Researcher: The target is the N-terminal part of a MaoC-like dehydratase domain-containing protein from Candidatus Helarchaeota archaeon, possibly just one domain of it. The starting binder is a nanobody of 124 residues. Both chains are numbered sequentially from their first residue, so these are not standard antibody numbers.

Target sequence: MDNIIILLKEIDEVLQAISPMKIRVKQKDLIKFYEITQDSEDHYVHDGKEAAISPGYFLTLLAPMATKVMVSILGHQSLPKIRGVIHSKSEINFFKSIAYGVYNLWSRVETLQKKKGKTGNYLVLTFRMSLLNEKEEEVANDIHQFFLRVKEDDN

Starting binder sequence: QVQLVESGGGLVQAGGSLTLSCVASGRTFRITGMGWFRQAPGKEREFVAAITRPFGTTNYADSVKGRFTISRDDAKNTVYLQMNSLKPEETAVYYCAASDRFTSYDSAESYDYWGQGTQVTVSS

Modelled complex:
């Protein structure tokens, strides 16, 4: 039962159980982020309506969902062979202007691959975190990868 | 990648009811929304109803609002179209469609995967 297709289905079920999250894009939070990162003045909106969202700030908005995905996978009894996250990476895409306000964050599985490394087998889970406006249009996303350490088979 | 199989079509008298089903298989985790379209002989394919995956938001063509209901069962990868108070002009081949893009779901161009269609015939 170590078939990658079956494992992908189990992971998909775990992610489907994760409720969408409300994400607030607030001007004061953006200003604070840019002050801390020394980018503050050049990243404010031109007309006071739009957020000048950097990839770094966008990742801070997504962190609760990425954490929820990680915790849900690592804690799930149908996935006992997944031991931890070795590494993660993000590909961030912006499609539409982002006004200040409330958005919904939704995640789904994209792919699962089994790989061989120097220290044994690992999995590459690719999942998408989509930031959706009130019309459920995708304004931005993170194509996120977890590199997952797996327990070897008993045989 | 994604295969769609419709069922539930057939002959029904005007004023009657019918439920269509569409079962998705393959890489179904990629689907962002599903919809129903119909095509009567000699006419263009037209939008009937759609349902989004994240929130189950529904959209209907004006001609079917209040009579048709789209619903889903995510565990079975199935979408249903409940059609009540059917009219003879609703005789058509009904097609299930699925998209893996966040898009306007009321246009056929927004859908990447299509079923073979199921015939619905509404007699006078």
């Amino acid at each position: 039962m170590d078939n990658i297709i079956i494992l992908l289905k189990e992971i998909d079920e775990v992610l489907q159980a994760i409720s969408p999250m409300k994400i607030r894009v607030k001007q004061k939070d953006l200003i604070k982020f840019y002050e801390i990162t020394q980018d503050s003045e050049d990243h404010y909106v031109h007309d006071g309506k739009e957020a000048a969202i950097s990839p770094g700030y966008f990742l801070t908005l997504l962190a609760p969902m990425a954490t929820k995905v990680m915790v849900s996978i690592l804690g799930h009894q149908s996935l006992p062979k997944i031991r931890g996250v070795i590494h993660s990476k993000s590909e961030i895409n912006f499609f539409k202007s982002i006004a200040y306000g409330v958005y919904n964050l939704w995640s789904r599985v994209e792919t699962l691959q089994k790989k061989k490394g120097k220290t044994g087998n690992y999995l590459v889970l690719t999942f998408r975190m989509s930031l959706l406006n009130e019309k459920e249009e995708e304004v931005a996303n993170d194509i996120h990868q977890f590199f997952l350490r797996v327990k070897e088979d008993d045989n | 990648q994604v295969q769609l199989v419709e069922s539930g079509g057939g002959l029904v008298q005007a004023g009657g009811s019918l439920t269509l089903s569409c079962v998705a298989s393959g890489r179904t985790f990629r689907i962002t929304g599903m919809g129903w379209f119909r095509q009567a002989p000699g006419k263009e394919r037209e939008f009937v109803a759609a349902i989004t995956r994240p929130f189950g938001t529904t959209n209907y063509a004006d001609s079917v609002k209040g009579r048709f209901t789209i619903s889903r069962d995510d565990a079975k990868n199935t979408v249903y179209l409940q059609m009540n108070s059917l009219k003879p002009e609703e005789t058509a081949v009904y097609y299930c469609a699925a998209s893996d893009r966040f898009t306007s779901y009321d246009s056929a161009e927004s859908y990447d995967y299509w079923g073979q269609g199921t015939q619905v015939t509404v007699s006078s």

Which part of the target does the nanobody sit on?

Modeller: Mostly a strand surface. The target's N104, W106, R108, V109, E110 and T111 lie in strands, as do R128 and L132. Helix residues L8, D12 and Q16 border them, and loops add P20, F95 and the acidic run E136, E137 and E138. So the site mixes greasy patches with two arginines and several acids.

In the starting pose, CDR1 places F29 on the target's L8, D12, V109 and E110, while R30 pairs with E110. In CDR2, T52 and T57 hydrogen-bond to E136, R53 and P54 lie against W106, and F55 reaches P20, N104 and E136. In CDR3, F102 covers W106, S130, L132 and E138.

Researcher: How are effects judged?

Modeller: Everything here is computed, not measured: a model predicts each structure, and its score for the interface decides how a variant ranks. Each variant is compared with the template, the best design so far.

Researcher: Start in CDR2. What does T57Y do?

Modeller: It is expected to hurt badly, and the template stays. T57 is a small residue whose side chain hydrogen-bonds to the target's E136. With tyrosine there, the model finds no placement it trusts, so there are no new contacts to compare. Tyrosine also has a hydroxyl, so its much greater size is the likelier problem.

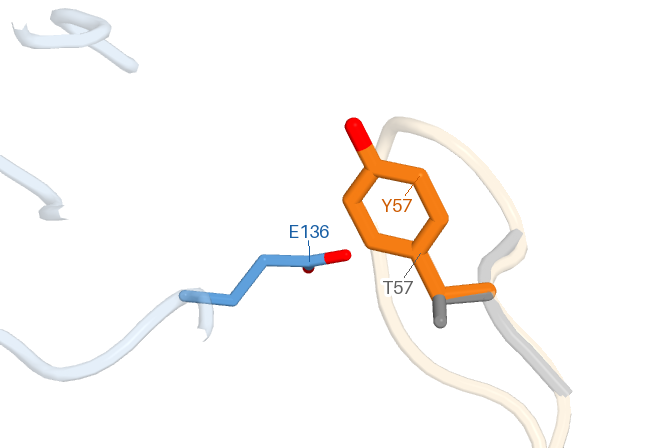
T57Y laid onto the template's pose, with the old side chain in gray, the new one in orange and the target's E136 in blue. The close-ups each come from a single predicted structure, whose polar contacts are dashed; only those that persist from model to model count as bonds in the text.

Researcher: Next, a double: T52D/F102I, one swap in CDR2 and one in CDR3.

Modeller: By the score this variant is far inferior, so the template is unchanged. T52 touches and hydrogen-bonds to the target's E136, and F102 covers W106, S130, L132 and E138. Neither new residue gets a reliable position. Aspartate would put a negative charge beside the negative E136, which may contribute, but the pair can't show which swap does the damage.

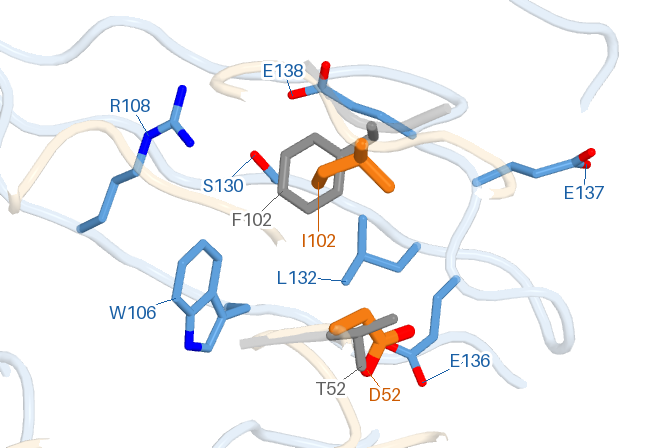
T52D/F102I laid onto the template's pose, near the target's W106, L132, E136 and E138.

Researcher: And F29N/P54Y, which touches CDR1 and CDR2?

Modeller: Predicted affinity falls sharply, and the template holds. F29 rests on the target's L8, D12, V109 and E110, and P54 on W106 and L132. The variant yields no dependable pose. Asparagine is polar and smaller than phenylalanine, so it probably suits L8 and V109 less well, though P54Y could be just as much to blame.

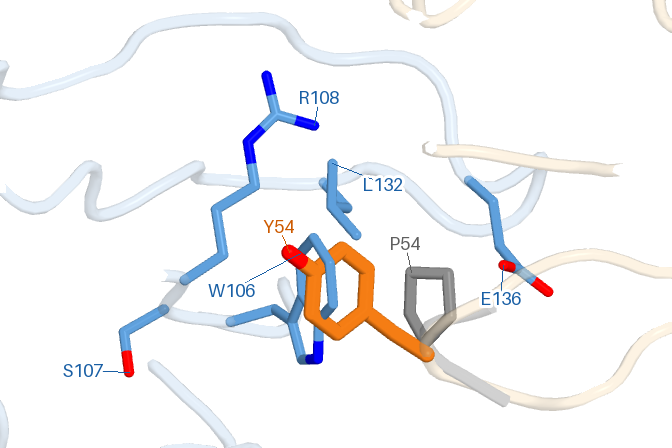
The P54Y swap laid onto the template's pose, with the target's W106, R108, L132 and E136.

Researcher: What about R30Y in CDR1?

Modeller: It ranks about level with the template, so it isn't carried forward. R30 forms a salt bridge with the target's E110, and its backbone hydrogen-bonds to R108. Y30 keeps that backbone bond, and its side chain touches E110 and hydrogen-bonds to that residue's backbone. One polar link to E110 seems to stand in for another, which would fit a score that hardly moves.

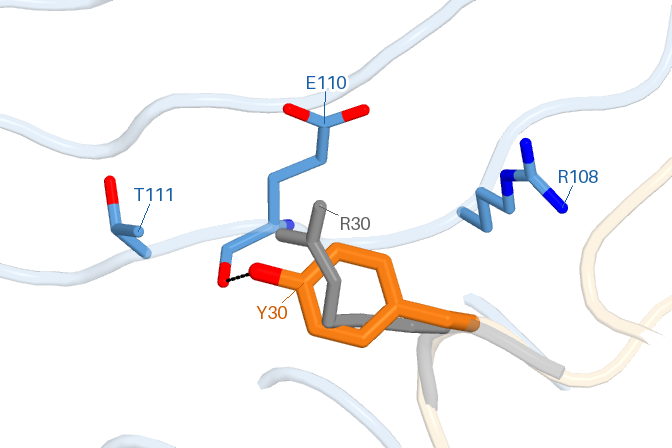
R30Y beside the target's R108, E110 and T111.

Researcher: Now R30I/F102P, joining CDR1 and CDR3.

Modeller: This one is superior by the score and becomes the new template. I30 gives up the salt bridge with the target's E110 and makes only slight contact with R108. P102 no longer covers W106 or S130, but it keeps L132 and E138 and gains a backbone-to-backbone hydrogen bond with E138. Nearby, T32 now touches W106 and R108. The new CDR3 backbone bond is a plausible source of the gain, but the two swaps aren't separated, so neither can claim it.

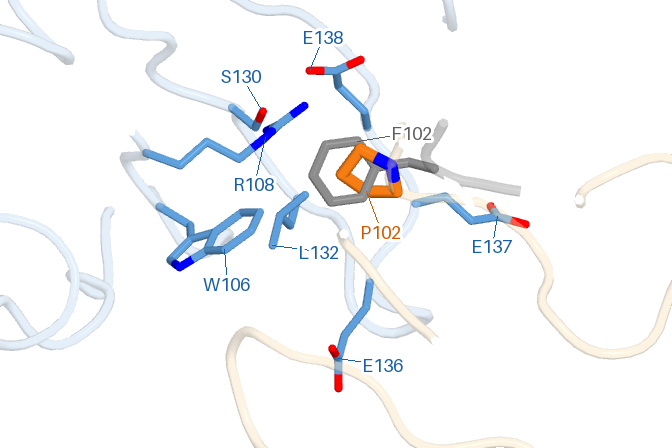
The F102P swap near the target's W106, S130, L132 and E138.

Researcher: T32 has just come into contact. What does T32D do?

Modeller: It is expected to help, and it is carried forward. T32 only touches the target's W106 and R108. D32 stays against W106 and forms salt bridges with both R108 and R128. A negative side chain facing two positive ones is the natural explanation. I30 also settles closer, touching R108 and hydrogen-bonding to it through its backbone, while the binder's R53 now lies near R108, a like-charged neighbor.

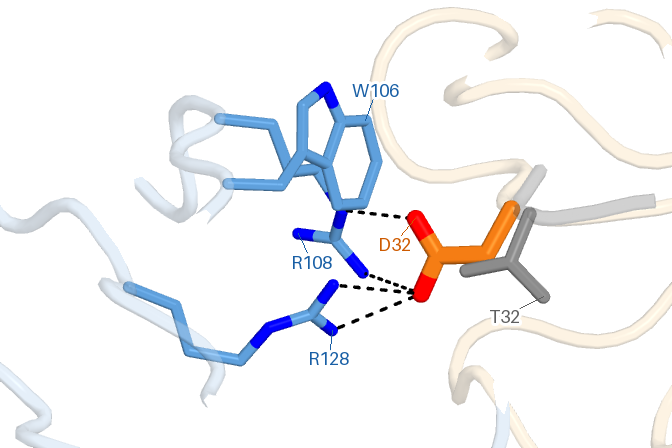
T32D facing the target's W106, R108 and R128.

Researcher: If an acid is there, does a longer one work? The variant is D32E/P54F.

Modeller: It ranks far lower, and the template keeps D32 and P54. Those residues supply the salt bridges to the target's R108 and R128 and the contact with W106 and L132. The model can't place the variant with confidence. Glutamate has the same charge as aspartate but is longer, so reach may matter at 32; equally, the bulky phenylalanine at 54 may be at fault.

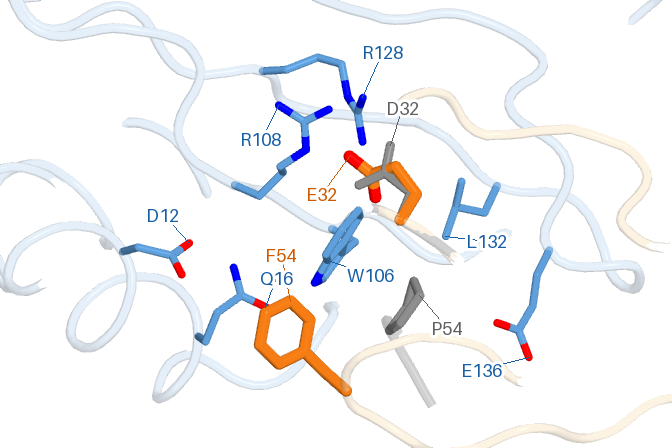
D32E/P54F laid onto the template's pose, near the target's W106, R108, R128 and L132.

Researcher: Tyrosine at position 30 again, this time replacing isoleucine: I30Y.

Modeller: Here predicted affinity drops a long way, so I30 stays. Y30 keeps the backbone hydrogen bond to the target's R108, and its side chain touches E110 and hydrogen-bonds to the backbone there. Meanwhile the binder's R27 loses its own side-chain bond to the backbone of E110, T52 leaves E136 and P102 leaves R128. The larger tyrosine may be crowding R27 out, making this an exchange of contacts rather than an addition.

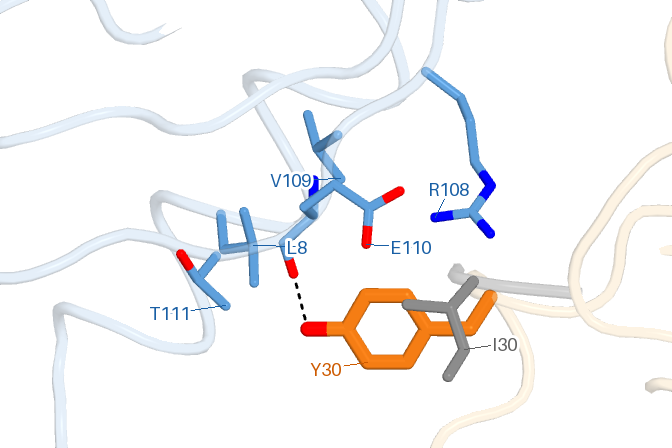
I30Y near the target's L8, R108, V109, E110 and T111.

Researcher: Back to CDR3, with T103K.

Modeller: The variant ranks higher and becomes the template. The contacts explain little of this: T103 just grazes the target's E136 and E137, and K103 just grazes E137. A positive lysine beside the acidic run E136 to E138 could gain from general attraction, though no salt bridge appears. Elsewhere the changes are mixed. D32 now touches R108 and P54 reaches P20, while F29 leaves D12, T52 leaves E136 and R53 loses a salt bridge with D12.

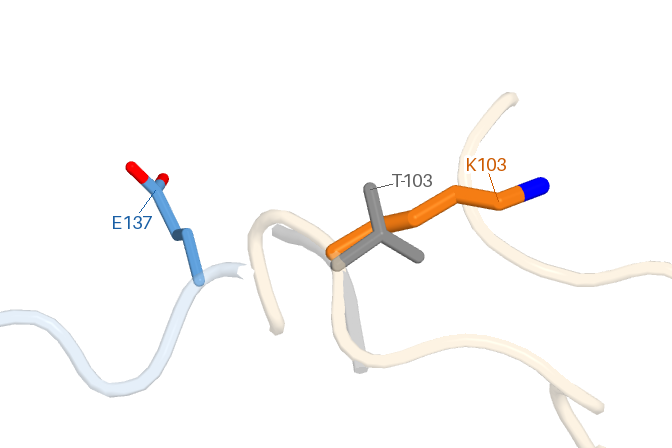
T103K beside the target's E137.

Researcher: Next is D32N/D100T, taking a charge from CDR1 and another from CDR3.

Modeller: By the score it is much inferior, and both aspartates remain. N32 hardly meets the target's W106 and R108, and the salt bridges to R108 and R128 are gone, as expected for a side chain without a charge. D100 hydrogen-bonds through its backbone to R108 and R128; T100 keeps only the R108 bond. Losing the charge at 32 is a reasonable suspect, but the two swaps come together.

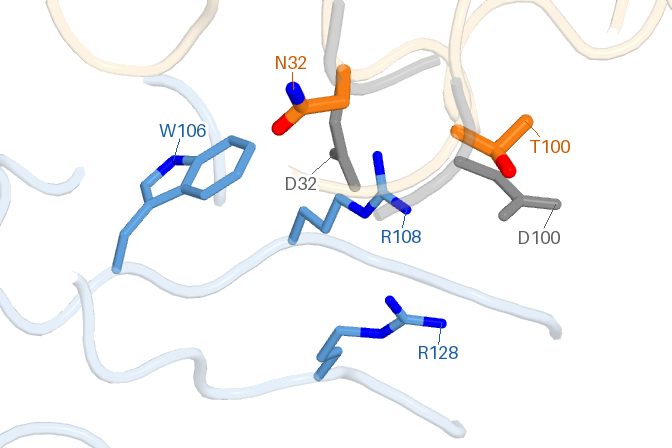
D32N/D100T near the target's W106, R108 and R128.

Researcher: Does I30Y behave differently now that K103 is in the template?

Modeller: It is still expected to hurt, though less severely than before, and I30 stays. This time Y30 only skims the target's E110 and T111, and the backbone bond to R108 disappears. R27 again loses its bond to the backbone of E110, and D32 loses its salt bridge with R128. F29 regains D12, which doesn't compensate. As before, tyrosine's bulk probably disturbs its CDR1 neighbors.

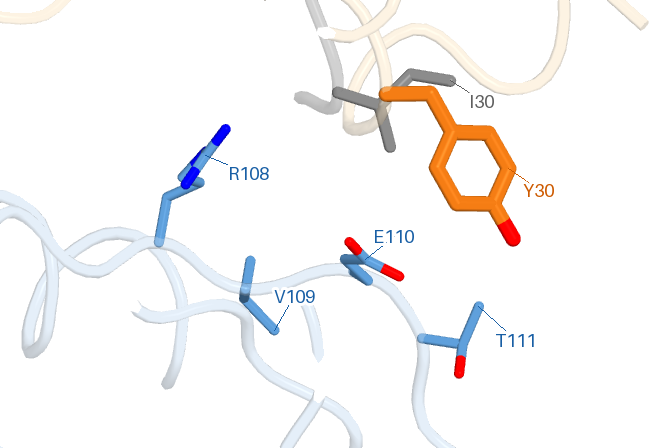
I30Y on the template carrying K103, near the target's R108, V109, E110 and T111.

Researcher: D100 changes alone this time: D100P.

Modeller: Predicted affinity falls heavily, so D100 is kept. Its backbone hydrogen bonds to the target's R108 and R128 both vanish, and P100 has no lasting contact with the target. I30 also comes away from R108, although F29 takes up a backbone bond to that residue. Proline restricts the backbone, so it may keep the loop from the shape that D100 allows.

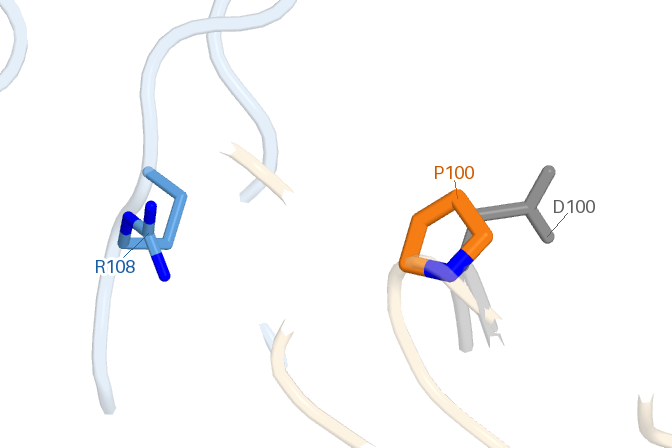
D100P near the target's R108.

Researcher: And R27G in CDR1?

Modeller: This swap is expected to hurt a great deal, and the template retains R27. The arginine side chain hydrogen-bonds to the backbone of the target's E110; glycine has no side chain with which to do so. The rest of the loop shifts too: F29 leaves L8 and V109, D32 no longer touches R108, and T28 and I30 pick up other contacts. R27 may therefore help to hold CDR1 in place.

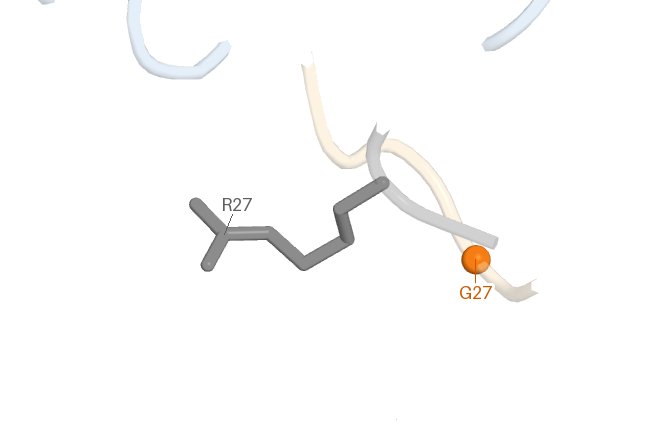
R27G, with the old binder laid onto the new pose and no target residue close enough to be drawn.

Researcher: What happens with P102K in CDR3?

Modeller: The variant ranks far lower, leaving P102 in the template. P102 touches the target's R128, L132 and E138 and shares a backbone-to-backbone hydrogen bond with E138. No trustworthy pose emerges for lysine. Its positive charge might have been drawn to E138, but it is a longer side chain in a spot now filled by compact proline, and that may be what spoils the fit.

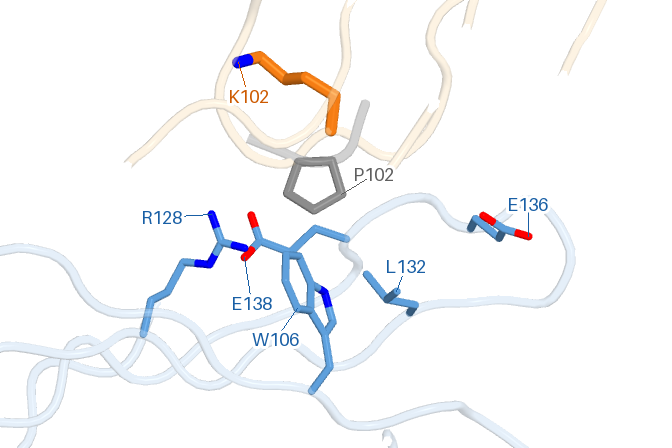
P102K laid onto the template's pose, near the target's W106, R128, L132 and E138.

Researcher: Position 57 again, with a residue close to threonine in size: T57V.

Modeller: It is far inferior by the score, and threonine stays. T57 hydrogen-bonds to the target's E136 through its side chain. V57 still lies against E136, adds K135 and bonds to E136 through its backbone, but valine has no hydroxyl to replace the lost side-chain bond. That is the likeliest reason. Other contacts go as well: I30 leaves R108, and R101 loses its salt bridge with E138.

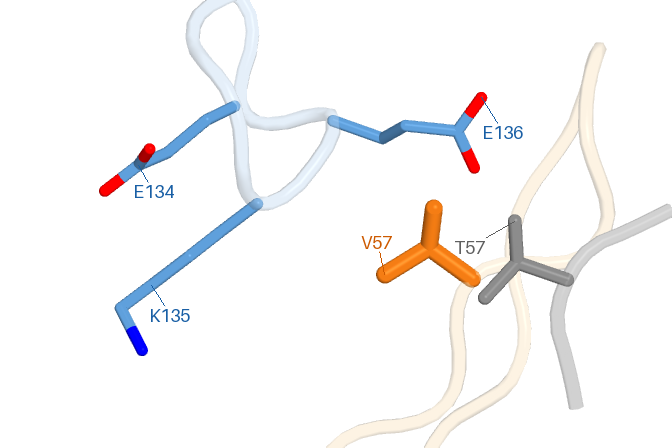
T57V near the target's E134, K135 and E136.

Researcher: Would an aromatic ring suit position 102 after all? The variant is P102Y.

Modeller: The score puts it well below the template, so proline remains. Y102 touches only the target's E138; contact with R128 and L132 is lost, along with the backbone bond to E138. R101 also loses its salt bridge with E138, and D32 comes off W106. A large ring probably pushes this part of CDR3 away from the surface.

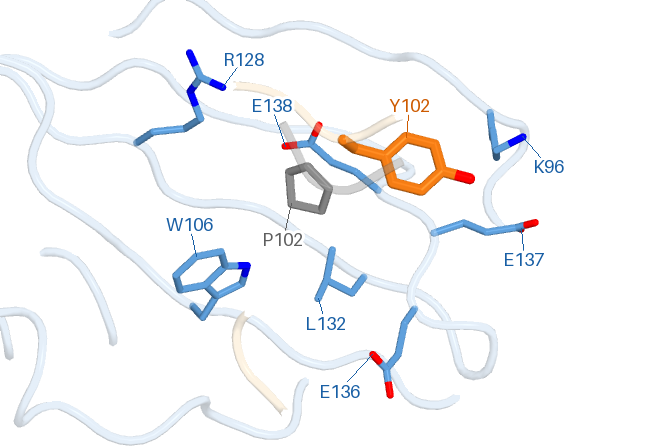
P102Y near the target's W106, R128, L132 and E138.

Researcher: Now P54L/D100W, across CDR2 and CDR3.

Modeller: Another steep drop in predicted affinity, and neither swap is kept. P54 fits against the target's P20, W106 and L132, and D100 supplies the backbone bonds to R108 and R128. The model has no confidence in where either new side chain goes. Tryptophan is far larger than aspartate and could disrupt the loop, but the leucine can't be cleared.

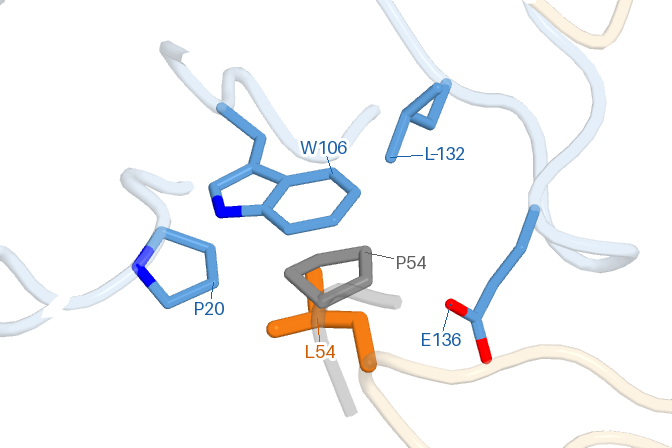
The P54L swap near the target's P20, W106, L132 and E136.

Researcher: R53 lies close to the target's R108, like charge near like. What does R53Y do?

Modeller: It is expected to hurt strongly, so R53 stays. The arginine lies against the target's W106, whereas Y53 scarcely meets it. Removing the like charge near R108 evidently doesn't make up for that weaker contact, at least in the prediction. Neighbors rearrange too: I30 loses its backbone bond to R108 while I31 gains one, D32 leaves R108 and P54 leaves P20.

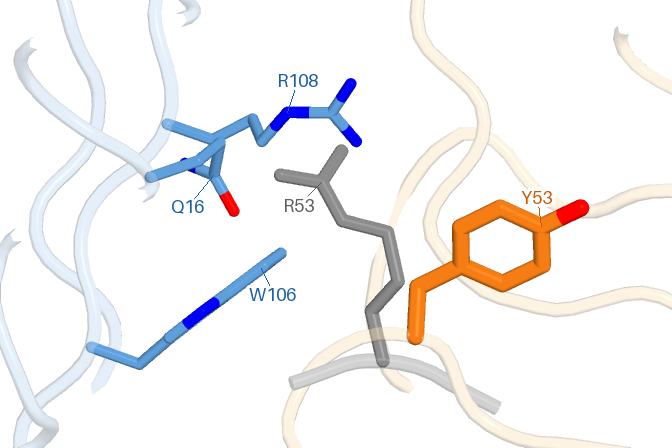
R53Y near the target's Q16, W106 and R108.

Researcher: Which design ends up on top?

Modeller: The template carrying R30I, T32D, F102P and T103K. It ranks far higher than the starting design, and the model is confident in its predicted interface. Whether it binds in reality is unknown.

Final binder sequence: QVQLVESGGGLVQAGGSLTLSCVASGRTFIIDGMGWFRQAPGKEREFVAAITRPFGTTNYADSVKGRFTISRDDAKNTVYLQMNSLKPEETAVYYCAASDRPKSYDSAESYDYWGQGTQVTVSS

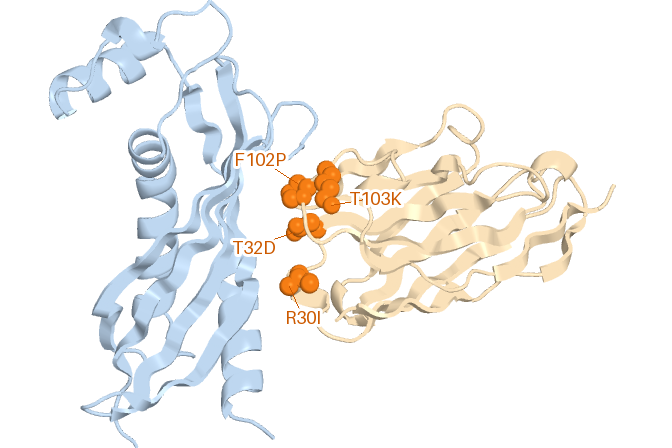
The whole final complex, with the target in pale blue, the binder in pale orange and the side chains that differ from the start as orange spheres.

Researcher: So what does this target want from a binder?

Modeller: The predictions favor an acid facing the target's R108 and R128. D32 fills that role, and the variants with glutamate or asparagine there rank far lower, although each carries a second swap. Beside it, R27 should keep a side chain able to hydrogen-bond to the backbone of E110. Position 30 favors isoleucine over tyrosine in the later templates; its advantage over arginine is less certain, because that swap arrives together with F102P.

In CDR2, position 57 needs to be small and to carry a hydroxyl for E136: tyrosine and valine each fail alone. R53 is favored over tyrosine for its contact with W106. Proline is the safe choice at 54, against P20, W106 and L132, but the tyrosine, phenylalanine and leucine swaps there all come in pairs, so the evidence is indirect.

In CDR3, D100 matters for its backbone bonds to R108 and R128, and proline should be avoided there. Position 102 favors compact proline against R128, L132 and E138; lysine and tyrosine each rank far lower alone, while the cases against phenylalanine and isoleucine rest on paired swaps. A positive residue at 103, near E137, is expected to help, though its contacts are too slight to say why.

Overall, the predictions favor matching charge to charge at the arginines, keeping side chains compact where the loops lie close, and avoiding bulk that displaces a neighbor's contacts.